A binder for this site had to solve a mixed chemical problem. The target, a RelE/ParE family toxin of a type II toxin-antitoxin system from Parabacteroides, presented greasy side chains among charged ones, along with exposed backbone. Burying nonpolar surface is favorable, but polar groups stripped of water need new partners.

Target sequence: MKEKDIVLLRRIVHTEEYDRFYSLLTPGAQKKIDWSLMLIESIQILSAKIVKKLVNTSFYELRVSQDNEYRIILFAIDKTNLLEAEKVLLLNGFVKKSTKDYKREIKKAEKLLNDYIDGNNK

Starting minibinder, 67 residues: MAARERRRGVKFSPVQRELISLLQKLQKQAIENGEDLSALFEASAALRSVADDSPELEALLDQLKAL

A model of the two together, with the target as the first chain:
């Protein structure tokens, strides 16, 4: 099968921090995440069950359930919202075990975003 | 911290790809025509469960074809 029948609406870029997270996952978890990323690239309007805005932040979370509850924090680079975005940055990923994980991981995402912005401005 | 383009390495089945293509087209058409998006929004939620080839995949595809 060729990709000629699917139009990519969004490009995804990712950090080394995301890559380290991804590399430690089981093949099954990696496959589910890859499927969800394909949805981000290809589907204009996505249910909050898949990707949801994190209240009081600039970030969204990609939501993947497999052997664990995986979360990936992402940022719309070229627009103020994911719906209109054509370029999306994957920042960090984690296993959600409690709501306390969000505070820590959002702080990491802020630093990763700032590093990305600073790297692009040099 | 440099970011890099996502590499598309994982392949999905022809039926999975047909599902994505169909929903994409239906959403585009509905948006352009100002049509109700409720069913297509609900269909996007169901996409979460069909990362694997499964009976649910064929059922979802049939539902979309009926829209």
């Amino acid at each position: 099968m060729k990709e000629k029948d699917i139009v990519l609406l969004r490009r995804i870029v990712h950090t080394e921090e995301y890559d380290r997270f991804y590399s430690l996952l089981t093949p099954g978890a990696q496959k589910k995440i890859d499927w969800s990323l394909m949805l981000i690239e290809s589907i204009q309007i996505l249910s909050a069950k898949i990707v949801k805005k994190l209240v009081n932040t600039s970030f969204y979370e990609l939501r993947v359930s497999q052997d664990n509850e995986y979360r990936i924090i992402l940022f719309a680079i070229d627009k103020t919202n994911l719906l209109e975005a054509e370029k999306v940055l994957l920042l960090n990923g984690f296993v959600k075990k409690s709501t306390k994980d969000y505070k820590r991981e959002i702080k990491k995402a802020e630093k990763l975003l700032n590093d990305y912005i600073d790297g692009n401005n040099k | 911290m440099a970011a890099r383009e996502r590499r598309r390495g994982v392949k999905f089945s022809p039926v999975q790809r047909e599902l994505i293509s169909l929903l994409q087209k239906l959403q585009k058409q509905a948006i352009e025509n100002g049509e109700d998006l409720s069913a297509l929004f609900e269909a996007s939620a169901a996409l979460r469960s069909v990362a694997d080839d499964s009976p649910e995949l064929e059922a979802l595809l049939d539902q979309l074809k009926a829209l």

The structures were predicted, and every binding outcome was computed from them rather than measured. The binder laid its N-terminal loop along a target strand and its first two helices around the target's Trp35 to Ile50. Each mutant was made from the best design so far, initially this starting sequence.

With S21Y, Q24M and R48Y, the target was predicted to find the binder a far looser partner. In the first helix, Tyr21 gave up serine's hydrogen bond to the backbone of target Asp5, and Met24 lost glutamine's bonds to the backbone of Val7 and Ser42. In the second helix, Tyr48 traded hydrogen bonds with target Lys49 and Ser65 for backbone bonds at Arg63 and Ser65. The unreplaced bonds were plausible culprits.

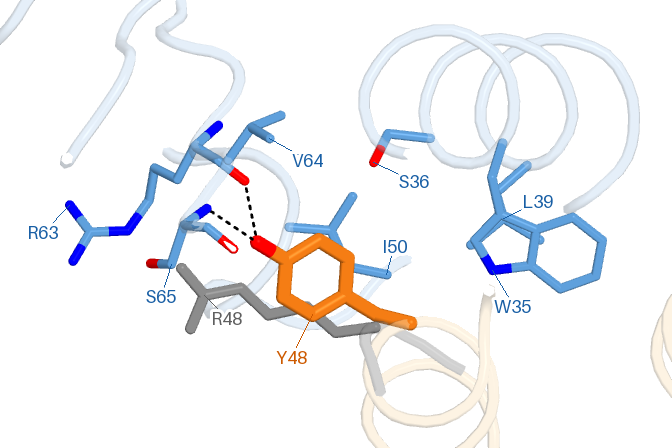
R48Y near target Ile50, Arg63, Val64 and Ser65, with the old side chain gray, the new one orange and target residues blue. In every panel, a dashed line is a polar contact in that particular model; a bond that most other predictions lack is treated as absent in the text.

After R6E, R17A and L37T, the modelled binder held on more loosely. Its loop residue Arg6 had paired backbones with target Ile12 and formed a salt bridge with Glu41. Glutamate did neither, and like charges may have repelled. Ala17 only grazed the target where arginine had met Glu3 and Ile6, while Thr37 preserved contact with Ile45.

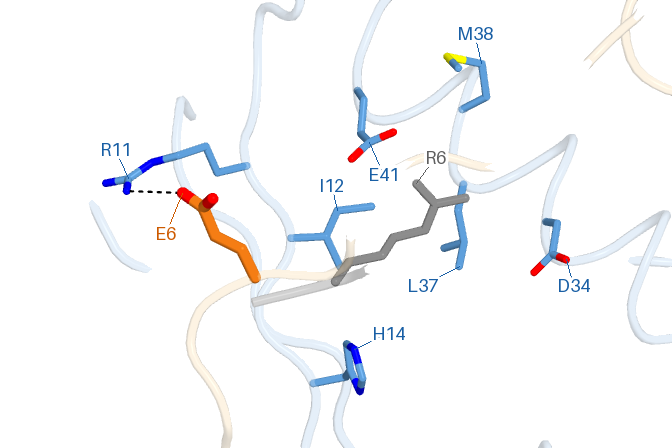
R6E near target Ile12, Asp34, Leu37 and Glu41.

R8I and Q24W against the best design so far gave a large predicted advantage to the existing design. Ile8 reached target Met38 but surrendered arginine's salt bridges to Glu3 and Glu41. Trp24 lay against target Val7 and Leu9 without glutamine's backbone bonds. Nonpolar contact apparently could not repay the polar losses.

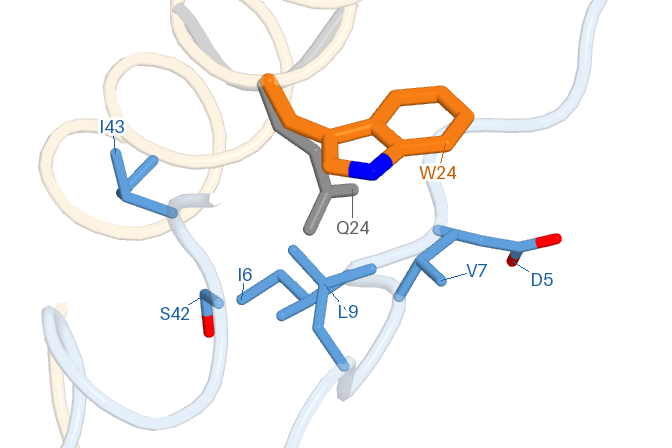
Q24W near target Val7, Leu9 and Ser42.

The pair R8K and R48F was a probable impairment, by computation. Lys8 kept the bridge to target Glu41 but not to Glu3. Phe48 rested against target Ser36, Leu39 and Ile50, yet its ring could not replace arginine's hydrogen bonds. Either loss could have mattered.

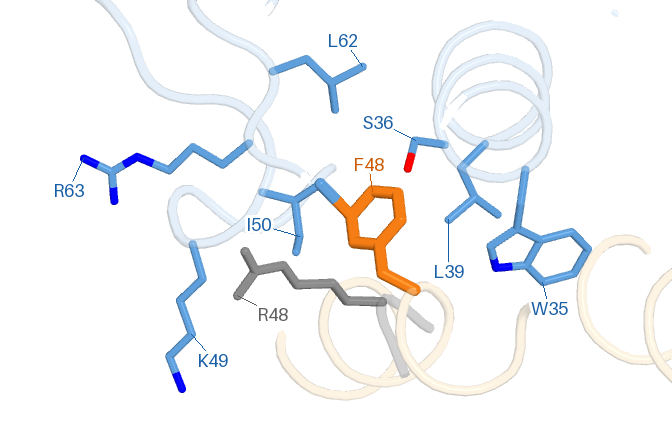
R48F near target Ser36, Leu39 and Ile50.

When it came to S44F and A45T, predicted binding got far worse. In the second helix, Ser44 had touched target Leu46 and hydrogen-bonded to the backbone of Ser47. Phe44 met Ile43 and Ser47 without that bond, while Thr45 gained contact with Lys49. A ring may have been too bulky for so close an approach.

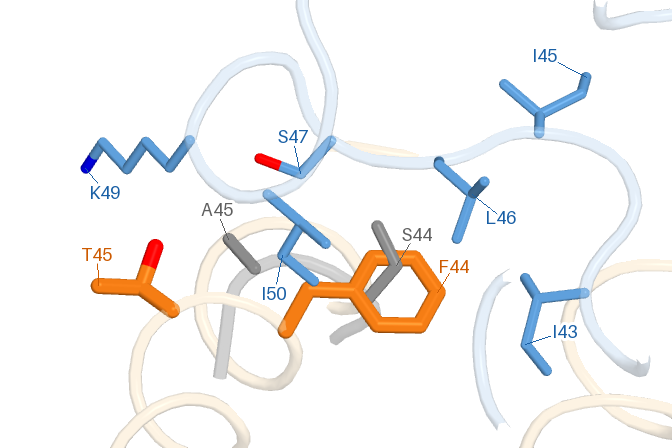
S44F and A45T near target Ile43, Leu46, Ser47 and Lys49.

For R4H, R7F and I20F, expected affinity declined steeply. His4 lost the backbone pairing with target His14, and Phe7 found no lasting partner. Phe20 retained isoleucine's contacts with target Ile6, Trp35, Met38 and Leu39, and added Ser42 and Ile43. Touching more residues need not mean fitting better, and the ring may have crowded this hydrophobic patch.

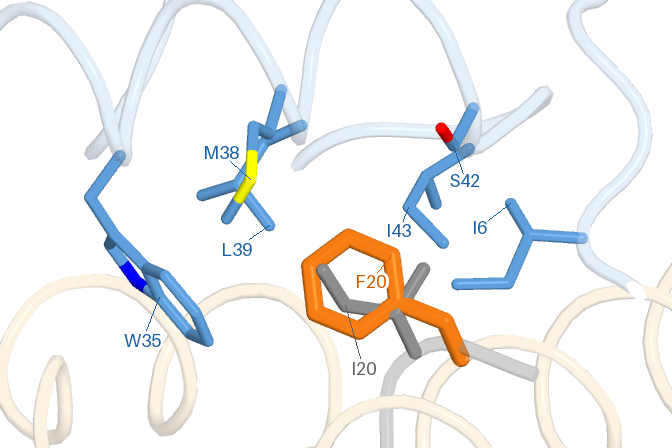
I20F among target Ile6, Trp35, Met38 and Leu39.

Given R4E and R48E, the binder was predicted to remain an essentially unchanged partner. Glu4 also lost the pairing with target His14, suggesting that this loss alone had not caused the previous decline. Glu48 exchanged arginine's hydrogen bonds for a salt bridge to target Lys32, perhaps an even trade.

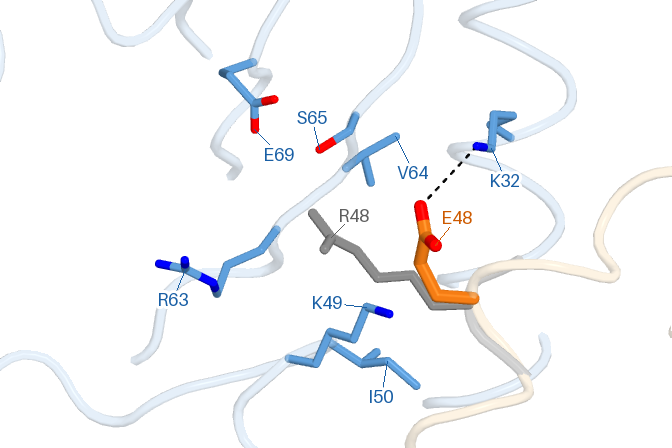
R48E near target Lys32 and Lys49.

After E5V and A45K, the modelled hold was about as tight as that of the best design so far. Val5 forfeited the salt bridge to target Arg11, while Lys45 came against Ser47. Exposed salt bridges often contribute little because water competes for both charges, which may have applied here.

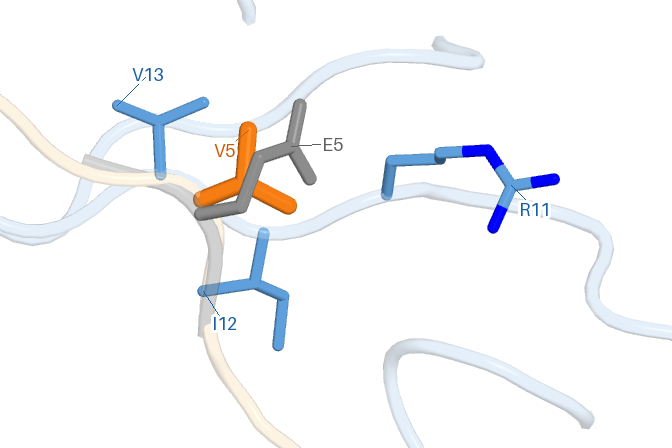
E5V near target Arg11, Ile12 and Val13.

Comparing R48Q and A51S with the best design so far gave a predicted tie. Gln48 replaced arginine's hydrogen bonds with bonds to target Ser36 and the backbone of Arg63, and lay against Leu39 and Ile50. Ser51, just beyond the second helix, lost alanine's contacts with target Lys32 and Trp35. A gain and a loss might have cancelled.

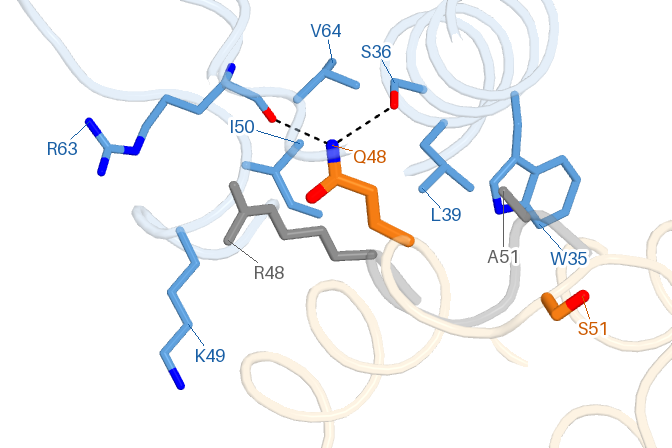
R48Q and A51S near target Trp35, Ser36, Leu39 and Arg63.

Together, A3I, E5M and A51S were a probable wash in the predictions. Ile3 added target Thr15 to alanine's contacts with Val13 and Tyr116, Met5 dropped the Arg11 bridge, and this time Ser51 touched Trp35. The binder's tip seemed tolerant.

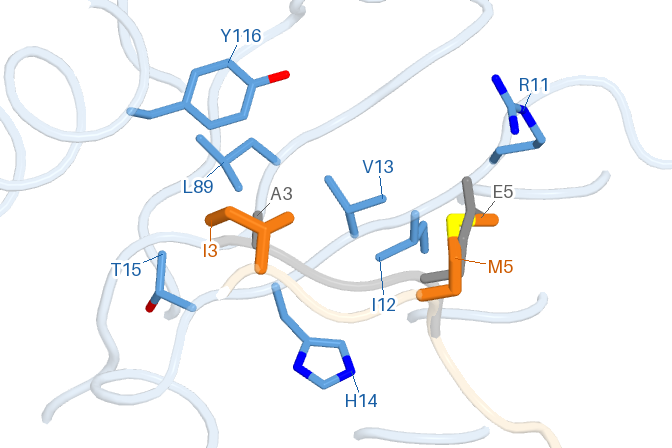
A3I and E5M near target Arg11, Val13, Thr15 and Tyr116.

As for A3M, Q24F and Q27L, computed binding got far worse. The complex could not be modelled reliably, so no new contacts could explain the result. The binder's Gln24 and Gln27 had bonded to target backbone, the latter at Gln44 and Ile45, which neither replacement side chain could do.

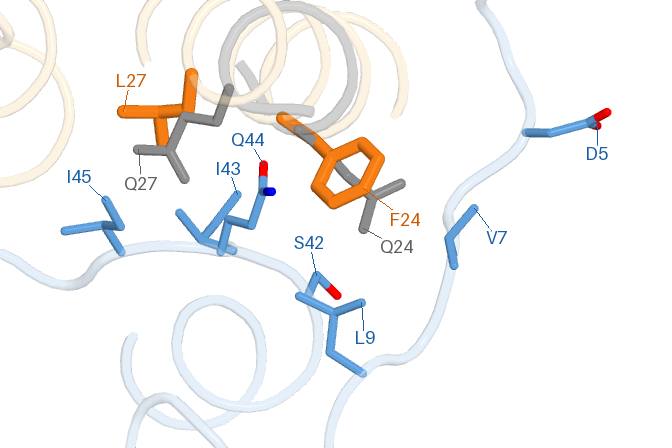
Q24F and Q27L near target Val7, Ser42, Gln44 and Ile45.

With F41V and R48Q, expected affinity improved. In the second helix, Val41 maintained phenylalanine's contacts with target Ile45 and Ser47 using less bulk. Gln48 again bonded to target Ser36 and the Arg63 backbone. Since R48Q had earlier tied in different company, neither substitution could take sole credit. Both were carried forward in the new best design so far.

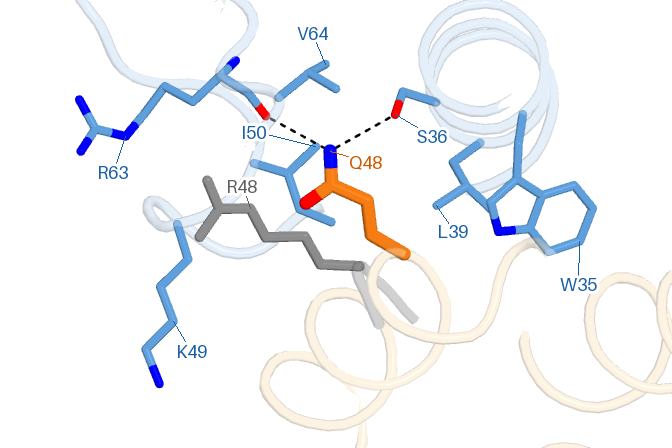
R48Q near target Ser36, Leu39, Ile50 and Arg63.

Once R17V, S21V and A51G were introduced, the target was predicted to find a tighter partner. Val17 added target Met1 and Lys2 to arginine's contacts with Glu3 and Ile6. Val21 lost the backbone bond to Asp5 but touched Met1, Asp5 and Ile6. Ala51 had by then lost steady contact, and glycine merely brushed target Trp35. Compact nonpolar groups plausibly suited the target's N-terminus, although no substitution was isolated. This mutant became the best design so far.

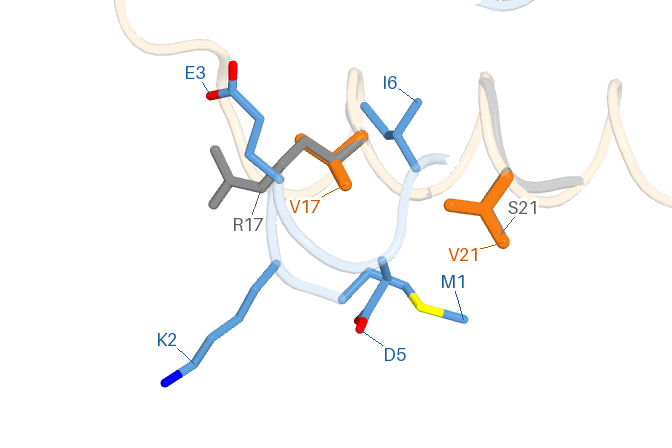
R17V and S21V near target Met1, Lys2, Glu3, Asp5 and Ile6.

After I31R and N33E, the binder was expected to hold about as tightly as the best design so far. At the end of the first helix, Arg31 touched target Ile45 as isoleucine had, perhaps through its hydrocarbon stem. Position 33 stayed out of the interface.

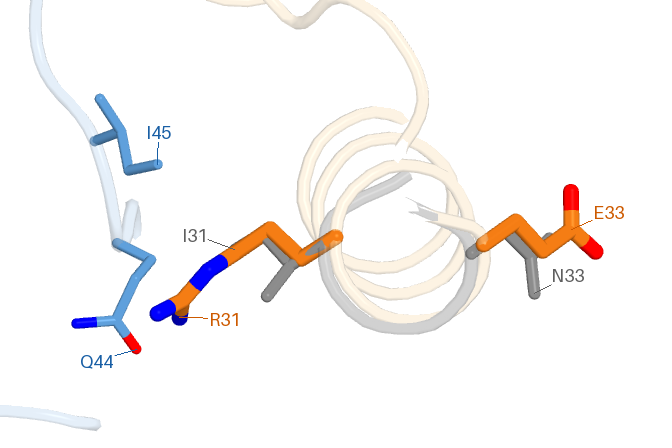
I31R and N33E near target Gln44 and Ile45.

Setting E18M and A43I against the best design so far produced a computed tie. The binder's Met18 touched target Met1 just as glutamate had, and position 43 engaged nothing consistently before or after. Added hydrophobicity brought no evident benefit.

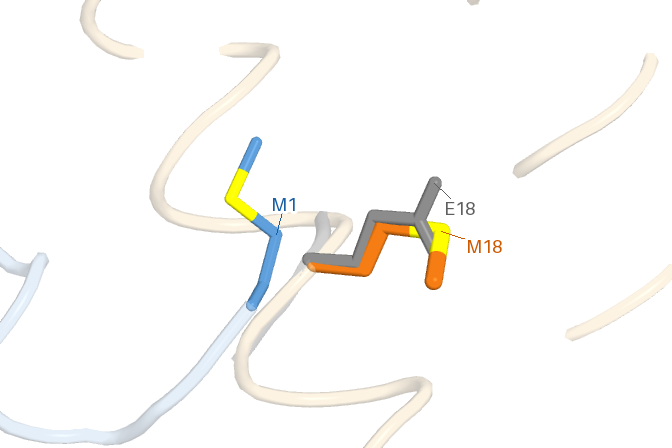
E18M near target Met1.

The modelled effect of D36S and S49D was a probable wash. Binder position 36 remained clear of the target. Asp49, like serine, only skimmed target Lys32, so the opposite charges formed no salt bridge.

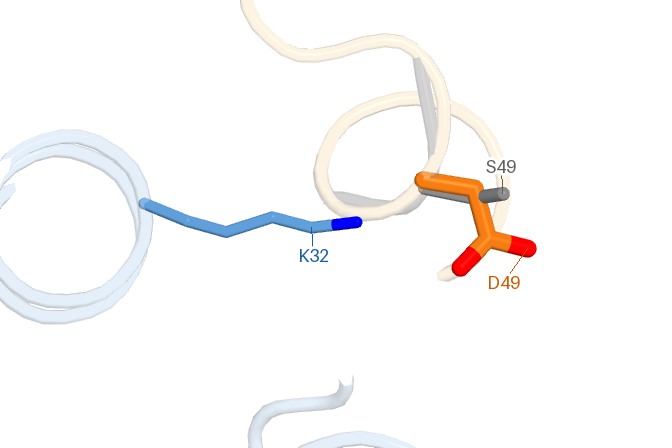
S49D near target Lys32.

When it came to K25R, A45G and Q63E, predicted binding stayed about where it was. Binder positions 25 and 63 lay outside the interface. Gly45 lost alanine's contact with target Lys49, and the binder's Glu42 lost its bridge to that lysine, at no apparent net cost.

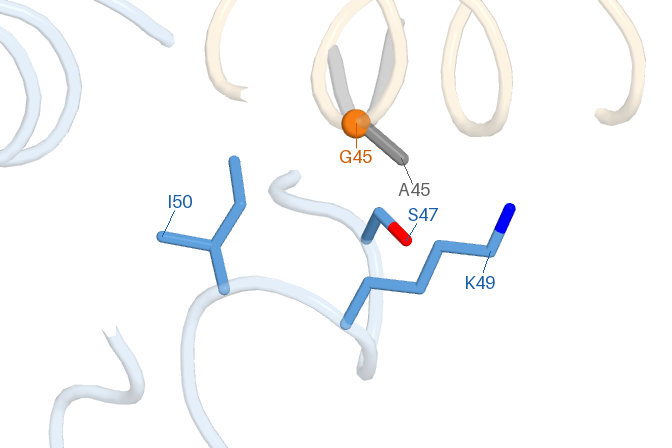
A45G near target Ser47, Lys49 and Ile50.

For V41A and Q48I, expected affinity declined from the best design so far. Ala41 scarcely reached target Ile45 and Ser47, which valine had covered. Ile48 still met Leu39 and Ile50 but could not hydrogen-bond to Ser36 or the Arg63 backbone. Lost packing, lost bonds or both could have been responsible.

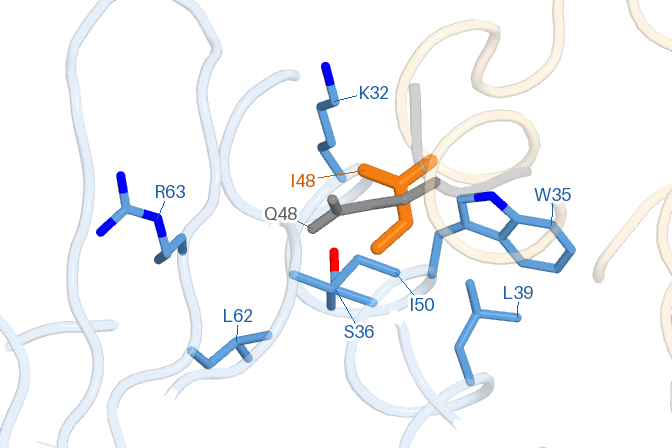
Q48I near target Ser36, Leu39, Ile50 and Arg63.

The best design overall carried R17V, S21V, F41V, R48Q and A51G. It was predicted to bind far better than the start, with a confidently modelled interface.

Final sequence: MAARERRRGVKFSPVQVELIVLLQKLQKQAIENGEDLSALVEASAALQSVGDDSPELEALLDQLKAL

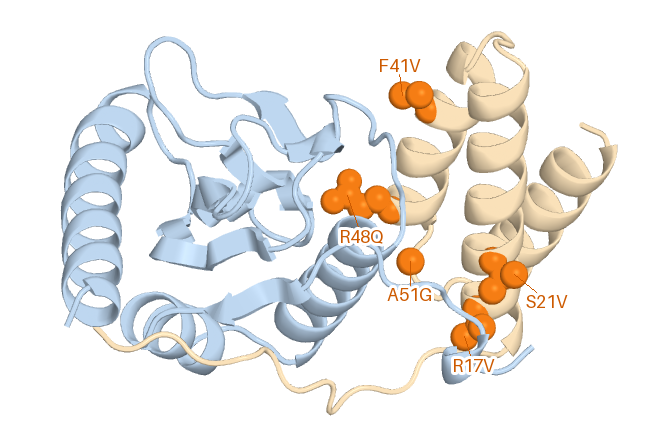
The final complex, with the target pale blue, the binder pale orange and side chains that differ from the start as orange spheres.

The predictions favored a close-fitting hydrophobic center flanked by hydrogen bonds, though grouped substitutions left each preference an inference. The binder's Phe12, Ile20 and Leu47 surrounded target Trp35 and its neighbors Met38 and Leu39. Valines at binder positions 17 and 21 suited the target's N-terminus, and valine at 41 suited its Ile45 and Ser47.

The favored polar groups were Gln24, Gln27 and a small Ser44 bonding to target backbone, and Arg6 bridging to target Glu41. Position 48 did best with a flexible polar side chain, glutamine in the best design. Binder positions 5, 31 and 45 appeared more forgiving.

The changes to avoid were those that accompanied weaker predicted binding: aromatic rings at binder positions 20, 21, 24, 44 or 48, nonpolar replacements for the glutamines, an acid at 6, replacing Arg8, and trimming position 41 to alanine.